# Side-chain substitutions in a minibinder for RuvA

The target was RuvA from Pseudomonadota, the DNA-binding subunit of the Holliday junction branch migration complex. Its binding site was largely helical, combining a stretch of polar and charged residues with a hydrophobic surface.

Target sequence: MIGRLRGIIIEKQPPLVLIEVGGVGYEVHMPMTCFYELPEAGQEAIVFTHFVVREDAQLLYGFNNKQERTLFKELIKTNGVGPKLALAILSGMSAQQFVNAVEREEVGALVKLPGIGKKNRRTLDC

Starting binder sequence: SEKEEILEVMRRAARNFDNFAIEYLNFVLEEAAGREDAEEIVARAVRIVLKLRRALMRALRRVIRKYILGEEGEEEEDEDEDEDQ

In silico complex, binder last:
Amino acid sequence: MIGRLRGIIIEKQPPLVLIEVGGVGYEVHMPMTCFYELPEAGQEAIVFTHFVVREDAQLLYGFNNKQERTLFKELIKTNGVGPKLALAILSGMSAQQFVNAVEREEVGALVKLPGIGKKNRRTLDC
Amino acid sequence: SEKEEILEVMRRAARNFDNFAIEYLNFVLEEAAGREDAEEIVARAVRIVLKLRRALMRALRRVIRKYILGEEGEEEEDEDEDEDQ
Repeated sequence: MIGRLRGIIIEKQPPLVLIEVGGVGYEVHMPMTCFYELPEAGQEAIVFTHFVVREDAQLLYGFNNKQERTLFKELIKTNGVGPKLALAILSGMSAQQFVNAVEREEVGALVKLPGIGKKNRRTLDC
Repeated sequence: SEKEEILEVMRRAARNFDNFAIEYLNFVLEEAAGREDAEEIVARAVRIVLKLRRALMRALRRVIRKYILGEEGEEEEDEDEDEDQ
């Protein structure tokens, strides 16, 4: 598993960054908030990564710290939460971008129902 | 501390989701206004939001158990309680 990259930013094409390490260019998908913190092309960056292997794809997701990567990994293990939605939850992108991302994955609307009846407690259901 | 940092990330994620869900509800209500199938559109949206919110809470509980409480059992607990309807 590729867990961390330290390399030179070759180009930035949000949400993708191309990072070169030892002559190898890695394409990394990042939350937009992490993207804002990246230095300019030609500069060195360190990103924490999660490597996903599918039959037809090999994907790297990148984060500025281990805690964001940890939550991302738990989110995508959860039924109904794919990488795009998980990145959106972590980045805090605009509501319109969130709506567009969900509609491409799910047919329908995404609505938070206020007053679902759950109390906000630290441990919740312990 | 590491525990404080992951708690902050978790709080931000919950807040981001709630904010997006509210704004998306406004979008869906506006889109459905005046349509004959408005009730079905809204009902589907509510069902999806509740399902996703429950999924988020399950993920947060796993993080709490593993990284706050230090428990080792990170099993696939209670996935079969989802009543995939």

The 85-residue binder met this site with two helices. The first ran from target Gln67 past Ile89 to Val99, while the second lay against target residues including Leu71, Glu74 and Leu85. All structures and outcomes here were computed, and none was tested experimentally. Each trial modified the current lead, the best design up to that point.

## Trial 1: Position 6

When it came to leucine in place of Ile6, predicted binding got better. Both side chains packed against target Gln67 and Thr70 from the first helix, so the local contacts did not explain the gain. The pose shifted, however, and binder Tyr24 moved from target Leu110 to Leu113. This variant became the current lead.

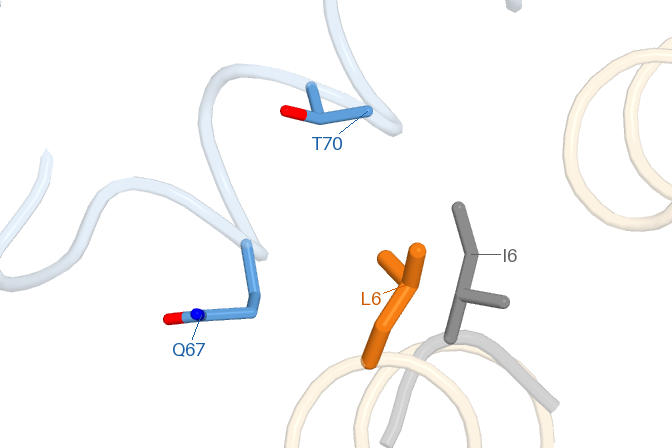
Leucine in place of Ile6 beside target Gln67 and Thr70, with the old side chain gray, the new one orange and target residues blue. These views use one predicted model apiece and draw its polar contacts as dashes; the text counts only contacts that most of the models share.

## Trial 2: Position 55

Against the current lead, threonine in place of Ala55 likely lost on predicted binding. The alanine, on the second helix, had only grazed target Thr78, Asn79 and Val81. Threonine packed against Thr78, while binder Leu6 lost contact with target Thr70. The branched side chain may have been too bulky for the helices to settle as before, and it was not kept.

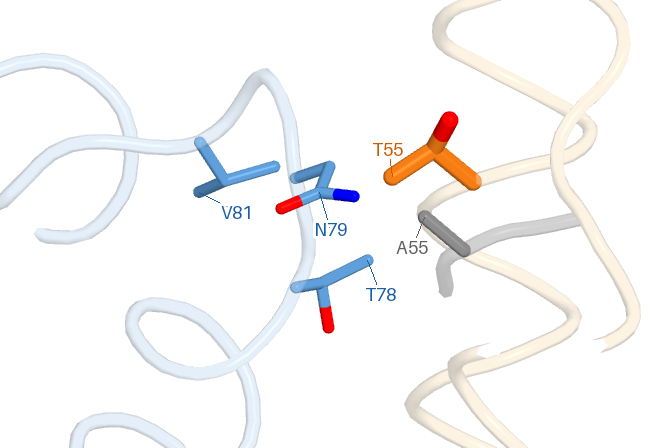
Threonine in place of Ala55, with target Thr78, Asn79 and Val81.

## Trial 3: Position 2

With aspartate in place of Glu2, the modelled interface was plausibly as stable as before. The shorter acid formed a hydrogen bond to target Gln67, which glutamate had scarcely reached. Meanwhile the pose shifted and binder Asn16 lost its bond to the backbone of target Leu90, perhaps offsetting the gain. Glu2 was retained.

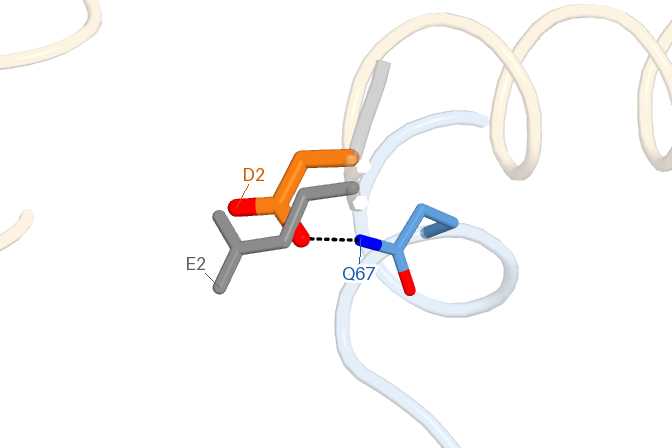
Aspartate in place of Glu2, with target Gln67.

## Trial 4: Position 35

Here glutamate in place of Arg35 kept predicted binding steady. Neither residue made a lasting target contact from this loop position, which probably explains why reversing the charge mattered so little. The current lead was unchanged.

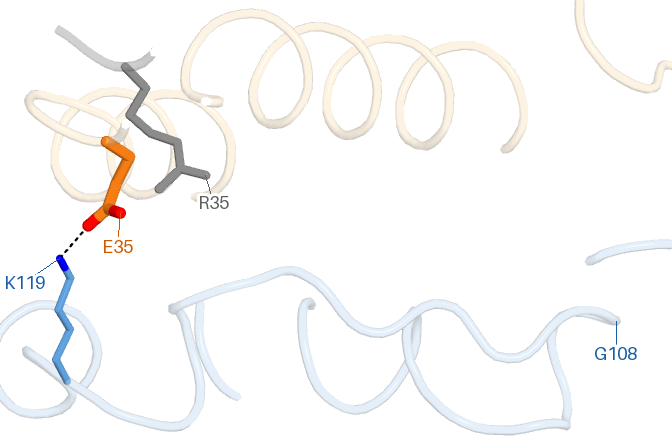
Glutamate in place of Arg35, with target Gly108 and Lys119.

## Trial 5: Positions 16 and 85

Threonine in place of Asn16, together with glutamate in place of Gln85, had an unfavorable effect on computed binding. From the first helix, Asn16 had hydrogen-bonded to the backbone of target Ile89 and Leu90 and rested against Ile89 and Gly92. Threonine preserved only the packing on Ile89. Binder position 85 had no stable contact in either form, so the missing bonds were the likelier cause, although the pair was not separated. Both substitutions were discarded.

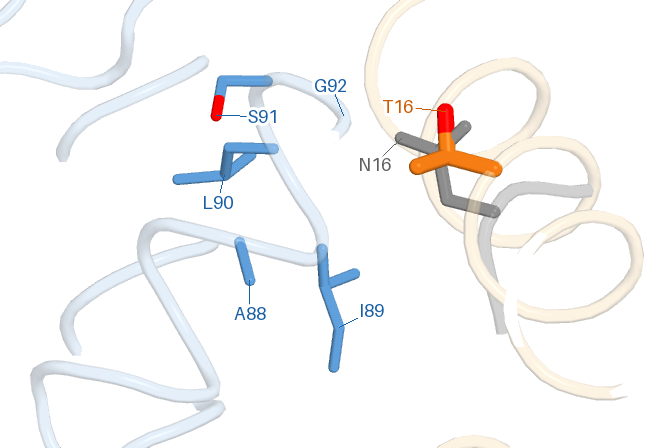
Threonine in place of Asn16, with target Ile89, Leu90 and Gly92.

## Trial 6: Position 20

With methionine in place of Phe20, predicted binding to the target got better. In the current lead, this first-helix phenylalanine had packed only against target Met93. Methionine also reached Ala88, Ile89, Gly92 and Phe98, and in the shifted pose binder Phe17 gained contacts with target Ile89 and Phe98. A flexible hydrophobic chain probably followed this surface more closely than a rigid ring could. Met20 was carried forward.

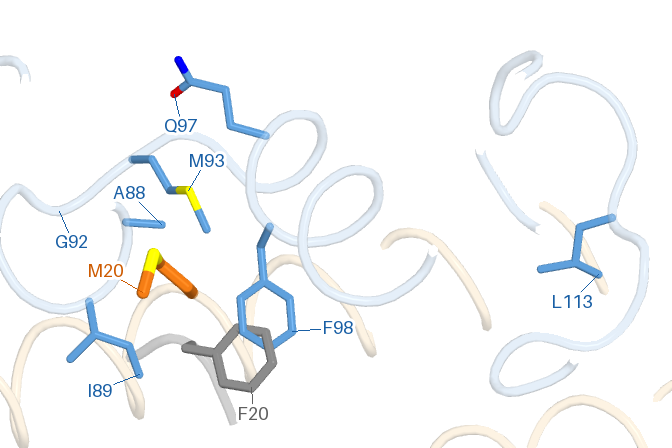
Methionine in place of Phe20, with target Ala88, Ile89, Gly92, Met93 and Phe98.

## Trial 7: Positions 17 and 21

Isoleucine in place of Phe17 and serine in place of Ala21 likely tied with the current lead on predicted binding. Isoleucine held target Ile89 but lost Phe98, and serine gave up alanine's faint contact with that same ring. The pose adjusted, and new packing, including binder Leu56 on target Val81 and binder Leu60 on target Leu71, may have compensated. Neither substitution was adopted.

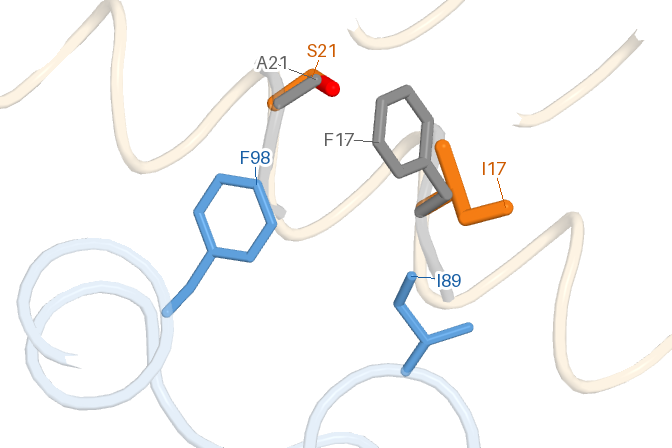
Isoleucine in place of Phe17 and serine in place of Ala21, with target Ile89 and Phe98.

## Trial 8: Positions 23 and 27

With glutamine in place of Glu23 and glutamate in place of Phe27, the modelled interface was plausibly more stable. Both lay on the first helix. Glutamine still packed against target Ala95 but lost a hydrogen bond to its backbone. Phe27 had rested on target Ile116, whereas glutamate merely brushed Gly115. These reduced contacts did not explain the improvement, and neither substitution could be credited alone. Both entered the current lead.

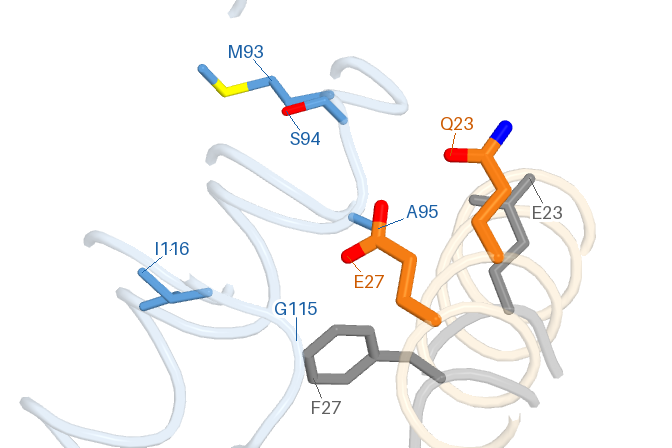
Glutamine in place of Glu23 and glutamate in place of Phe27, with target Ala95, Gly115 and Ile116.

## Trial 9: Positions 48 and 66

Here lysine in place of Ile48 and arginine in place of Lys66, both on the second helix, raised predicted binding. Ile48 had touched target Val111. Lysine instead lay against Val102, Glu105 and Val107 and formed a salt bridge with Glu103. Its hydrocarbon stem and charged tip plausibly suited this mixture of valines and acids. Binder Tyr24 also gained a hydrogen bond to target Glu103, and binder Val49 met target Val102.

Arg66, like the lysine before it, paired with target Glu74 while lying near the positive charge of target Lys77. The contacts thus pointed toward position 48, but the outcome belonged to the pair, and both were kept.

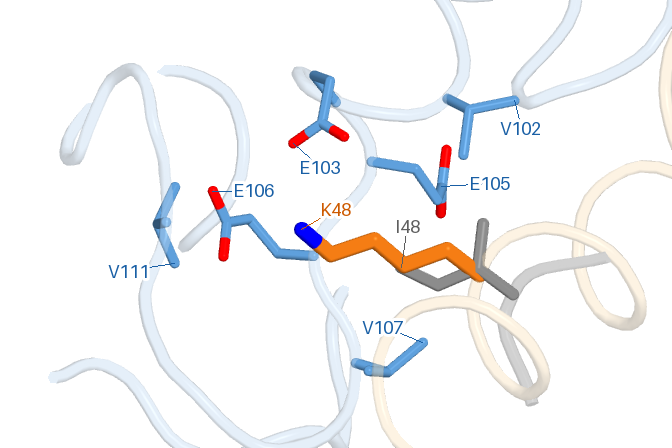
Lysine in place of Ile48, with target Val102, Glu103, Glu105, Val107 and Val111.

## Trial 10: Position 17

The computed effect of leucine in place of Phe17 on binding was strongly unfavorable. Leucine still touched target Ile89 and Phe98, but the pose moved. Binder Tyr24 lost its bond to target Glu103, and binder Lys48 and Val49 lost their packing on target Glu105 and Val102, respectively. The ring may have positioned the binder for these contacts. Isoleucine had been tolerated in trial 7, but alongside another substitution and before those contacts existed. Phe17 stayed.

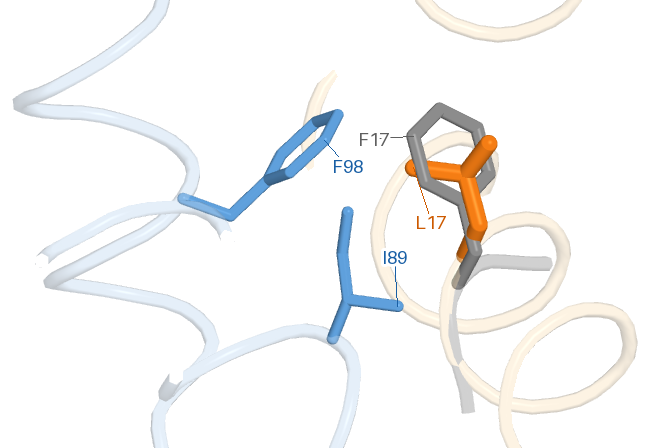
Leucine in place of Phe17, with target Ile89 and Phe98.

## Trial 11: Position 84

As for glutamate in place of Asp84, predicted binding stayed where it was. The substitution preserved the charge of the binder's acidic tail, and neither side chain engaged the target steadily. It was not carried forward.

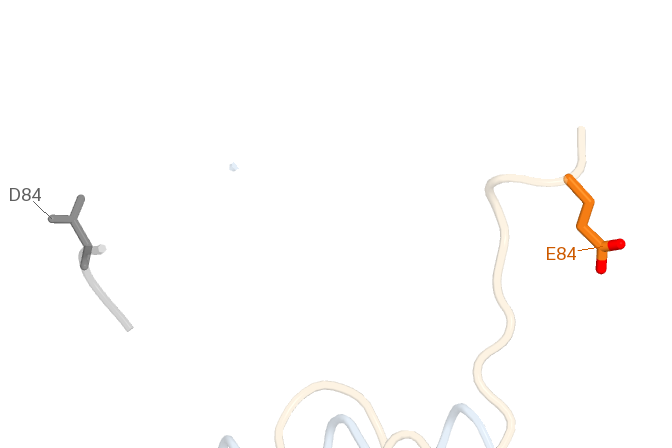
Glutamate in place of Asp84, with the old binder laid onto the new pose and no target residue near enough to draw.

## Trial 12: Position 48

Compared with the current lead, valine in place of Lys48 likely lost on predicted binding. Short and uncharged, valine could not form the salt bridge to target Glu103, and it packed against Leu110 in a shifted pose. Binder Tyr24 also lost its hold on target Val102 and Glu103. This single substitution suggested that lysine's reach, its charge or both mattered, and Lys48 remained.

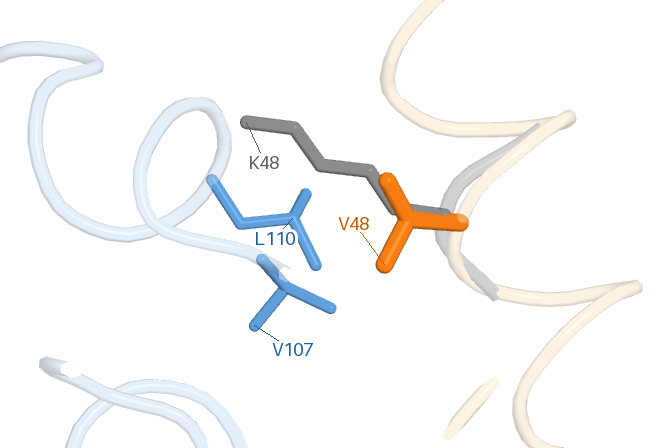
Valine in place of Lys48, with target Val107 and Leu110 and the old binder laid onto the new pose.

## Trial 13: Position 51

The predicted interface with arginine in place of Lys51 was plausibly as stable as before. This second-helix lysine had made a salt bridge and a packing contact with target Glu105, plus a hydrogen bond to the backbone of Glu106. Arginine kept only the salt bridge, which suggested that the other contacts contributed little. The current lead stood.

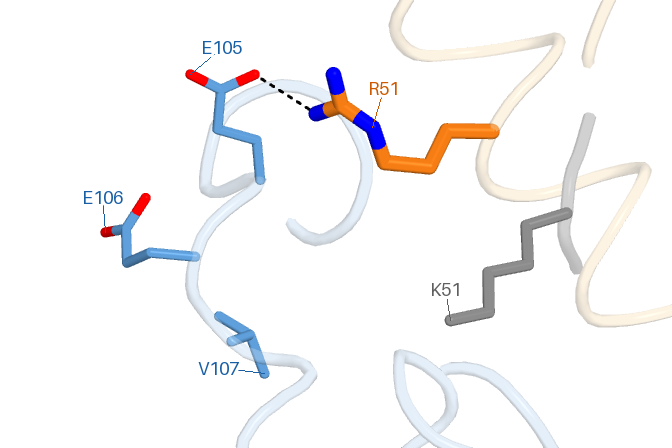
Arginine in place of Lys51, with target Glu105, Glu106 and Val107.

## Trial 14: Positions 17 and 67

Here leucine in place of Phe17, combined with histidine in place of Tyr67, sharply lowered predicted binding. Leucine retained target Ile89 but lost Phe98, while histidine, on the second helix, retained target Thr70 but lost Glu74. Binder Lys48 and Val49 shed the same contacts as in trial 10. Since Leu17 alone had caused a large decline, histidine's share could not be judged. Neither was kept.

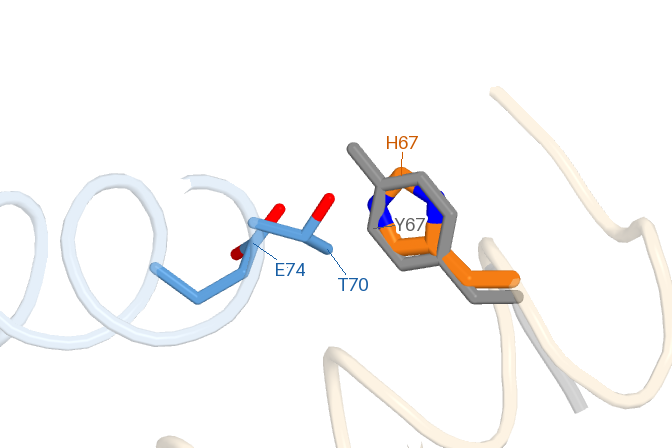
Histidine in place of Tyr67, with target Thr70 and Glu74.

## Trial 15: Positions 21 and 60

Tyrosine in place of Ala21 and methionine in place of Leu60 had a strongly unfavorable effect on predicted binding. Alanine had packed against target Phe98, yet the much larger tyrosine hardly touched it. Both residues at binder position 60 only grazed target Leu71. The pose shifted, breaking the salt bridge between binder Lys51 and target Glu105. A lack of room for tyrosine was a plausible cause, though it was not tested alone. The pair was set aside.

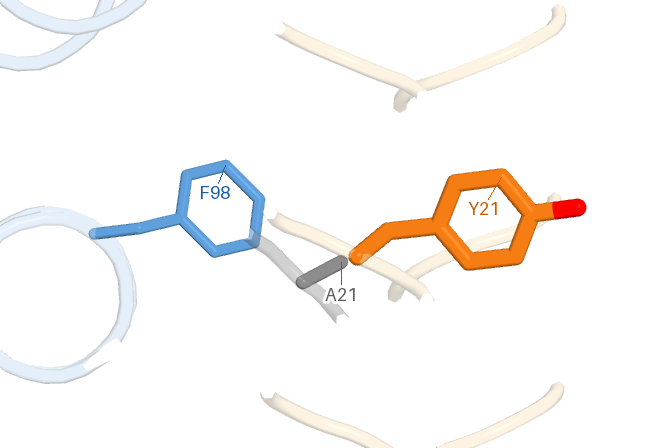
Tyrosine in place of Ala21, with target Phe98.

## Trial 16: Position 16

When it came to glutamine in place of Asn16, predicted binding got far worse. Glutamine preserved the hydrogen bonds to the backbone of target Ile89 and Leu90 and the contact with Gly92. The binder moved, however, and its Tyr24 and Lys48 both lost their polar links to target Glu103. Making the same bonds with a chain one methylene longer may have displaced the rest of the interface. Asn16 was retained.

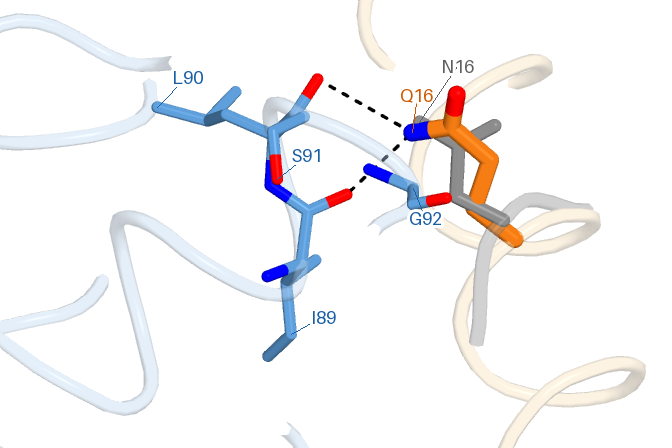
Glutamine in place of Asn16, with target Ile89, Leu90, Ser91 and Gly92.

## Trial 17: Positions 51 and 62

Against the current lead, histidine in place of Lys51 and glutamine in place of Arg62 likely tied on predicted binding. Histidine exchanged the salt bridge to target Glu105 for a hydrogen bond and packed against Glu105 and Val107. Glutamine gave up arginine's salt bridge to target Glu74 and its hydrogen bonds to the Glu74 backbone and Thr78.

Other contacts may have compensated: binder Arg58 reached target Thr78, and binder Lys48 traded its salt bridge with target Glu103 for a backbone hydrogen bond. The current lead did not change.

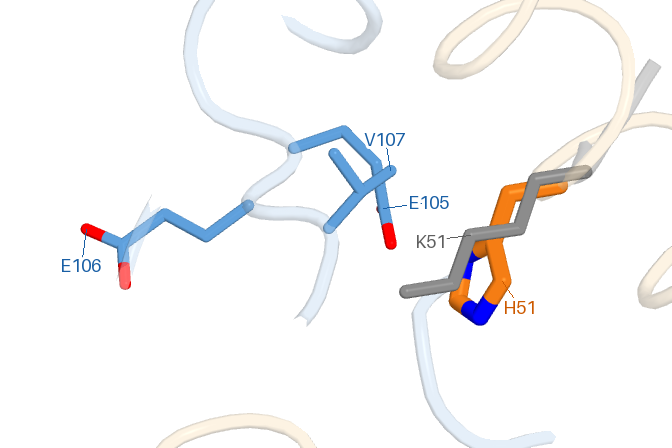
Histidine in place of Lys51, with target Glu105, Glu106 and Val107.

## Trial 18: Position 56

With glycine in place of Leu56, the modelled interface was plausibly less stable. Leucine's light contacts with target Leu75 and Ile89 disappeared, as did the salt bridge from binder Lys48 to target Glu103. Glycine offers no side chain for packing and tends to destabilize helices, so it may have loosened the second helix. Leu56 stayed.

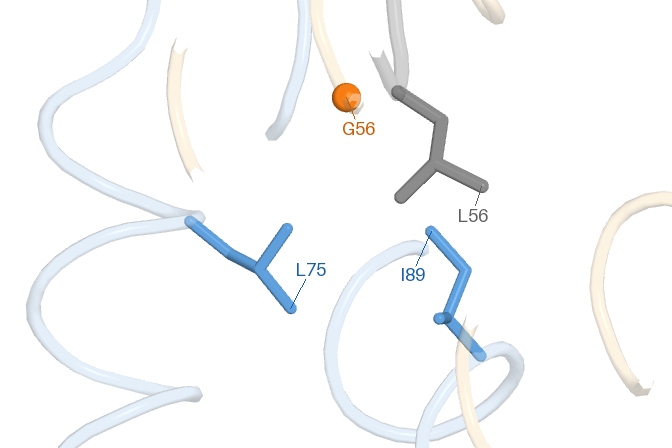
Glycine in place of Leu56, with target Leu75 and Ile89.

## Trial 19: Position 48

Here leucine in place of Lys48 lowered predicted binding. Leucine packed against target Val102, Val107 and Val111 but could not pair with Glu103. The pose shifted, and binder Tyr24 again lost target Val102 and Glu103. As with valine, hydrophobic contact alone appeared insufficient, and the substitution was dropped.

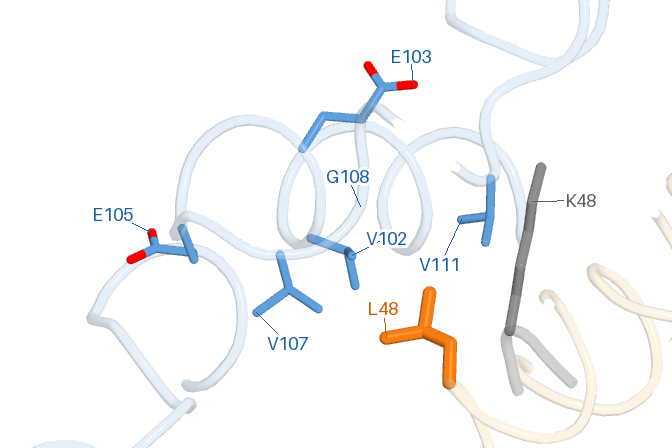
Leucine in place of Lys48, with target Val102, Glu103, Glu105, Val107 and Val111.

## The final design and the target's preferences

The best design was the one from trial 9, which differed from the start by Leu6, Met20, Gln23, Glu27, Lys48 and Arg66. Its predicted binding was far better than that of the starting binder, and its interface was modelled with confidence.

Final binder sequence: SEKEELLEVMRRAARNFDNMAIQYLNEVLEEAAGREDAEEIVARAVRKVLKLRRALMRALRRVIRRYILGEEGEEEEDEDEDEDQ

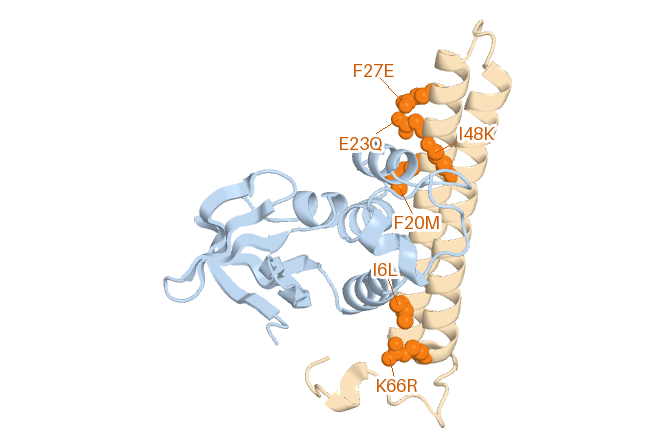
The final complex, with the target pale blue, the binder pale orange and side chains that differ from the start as orange spheres.

On the binder's first helix, the predictions favored leucine at position 6, asparagine at 16 to bond to the target backbone, and a hydrophobic group of Phe17, flexible Met20 and small Ala21 around target Ile89 and Phe98. Binder Tyr24 extended this face to target Glu103, while binder Gln23 and Glu27 were supported only as a pair.

On the second helix, they favored a long, positively charged lysine at position 48, facing target valines and glutamates. Binder position 51 accepted lysine, arginine or, in a paired substitution, histidine opposite target Glu105. Binder Arg62 and Arg66 both paired with target Glu74, although Arg62 appeared replaceable. The loop substitutions tested alone made no difference.

The predictions argued against glutamine at binder position 16, leucine at 17, valine or leucine at 48, threonine at 55 and glycine at 56, and less certainly against threonine at 16 and tyrosine at 21. Overall, they favored side chains that fitted the target's hydrophobic surface while leaving the binder in position to reach target Val102, Glu103 and Glu105.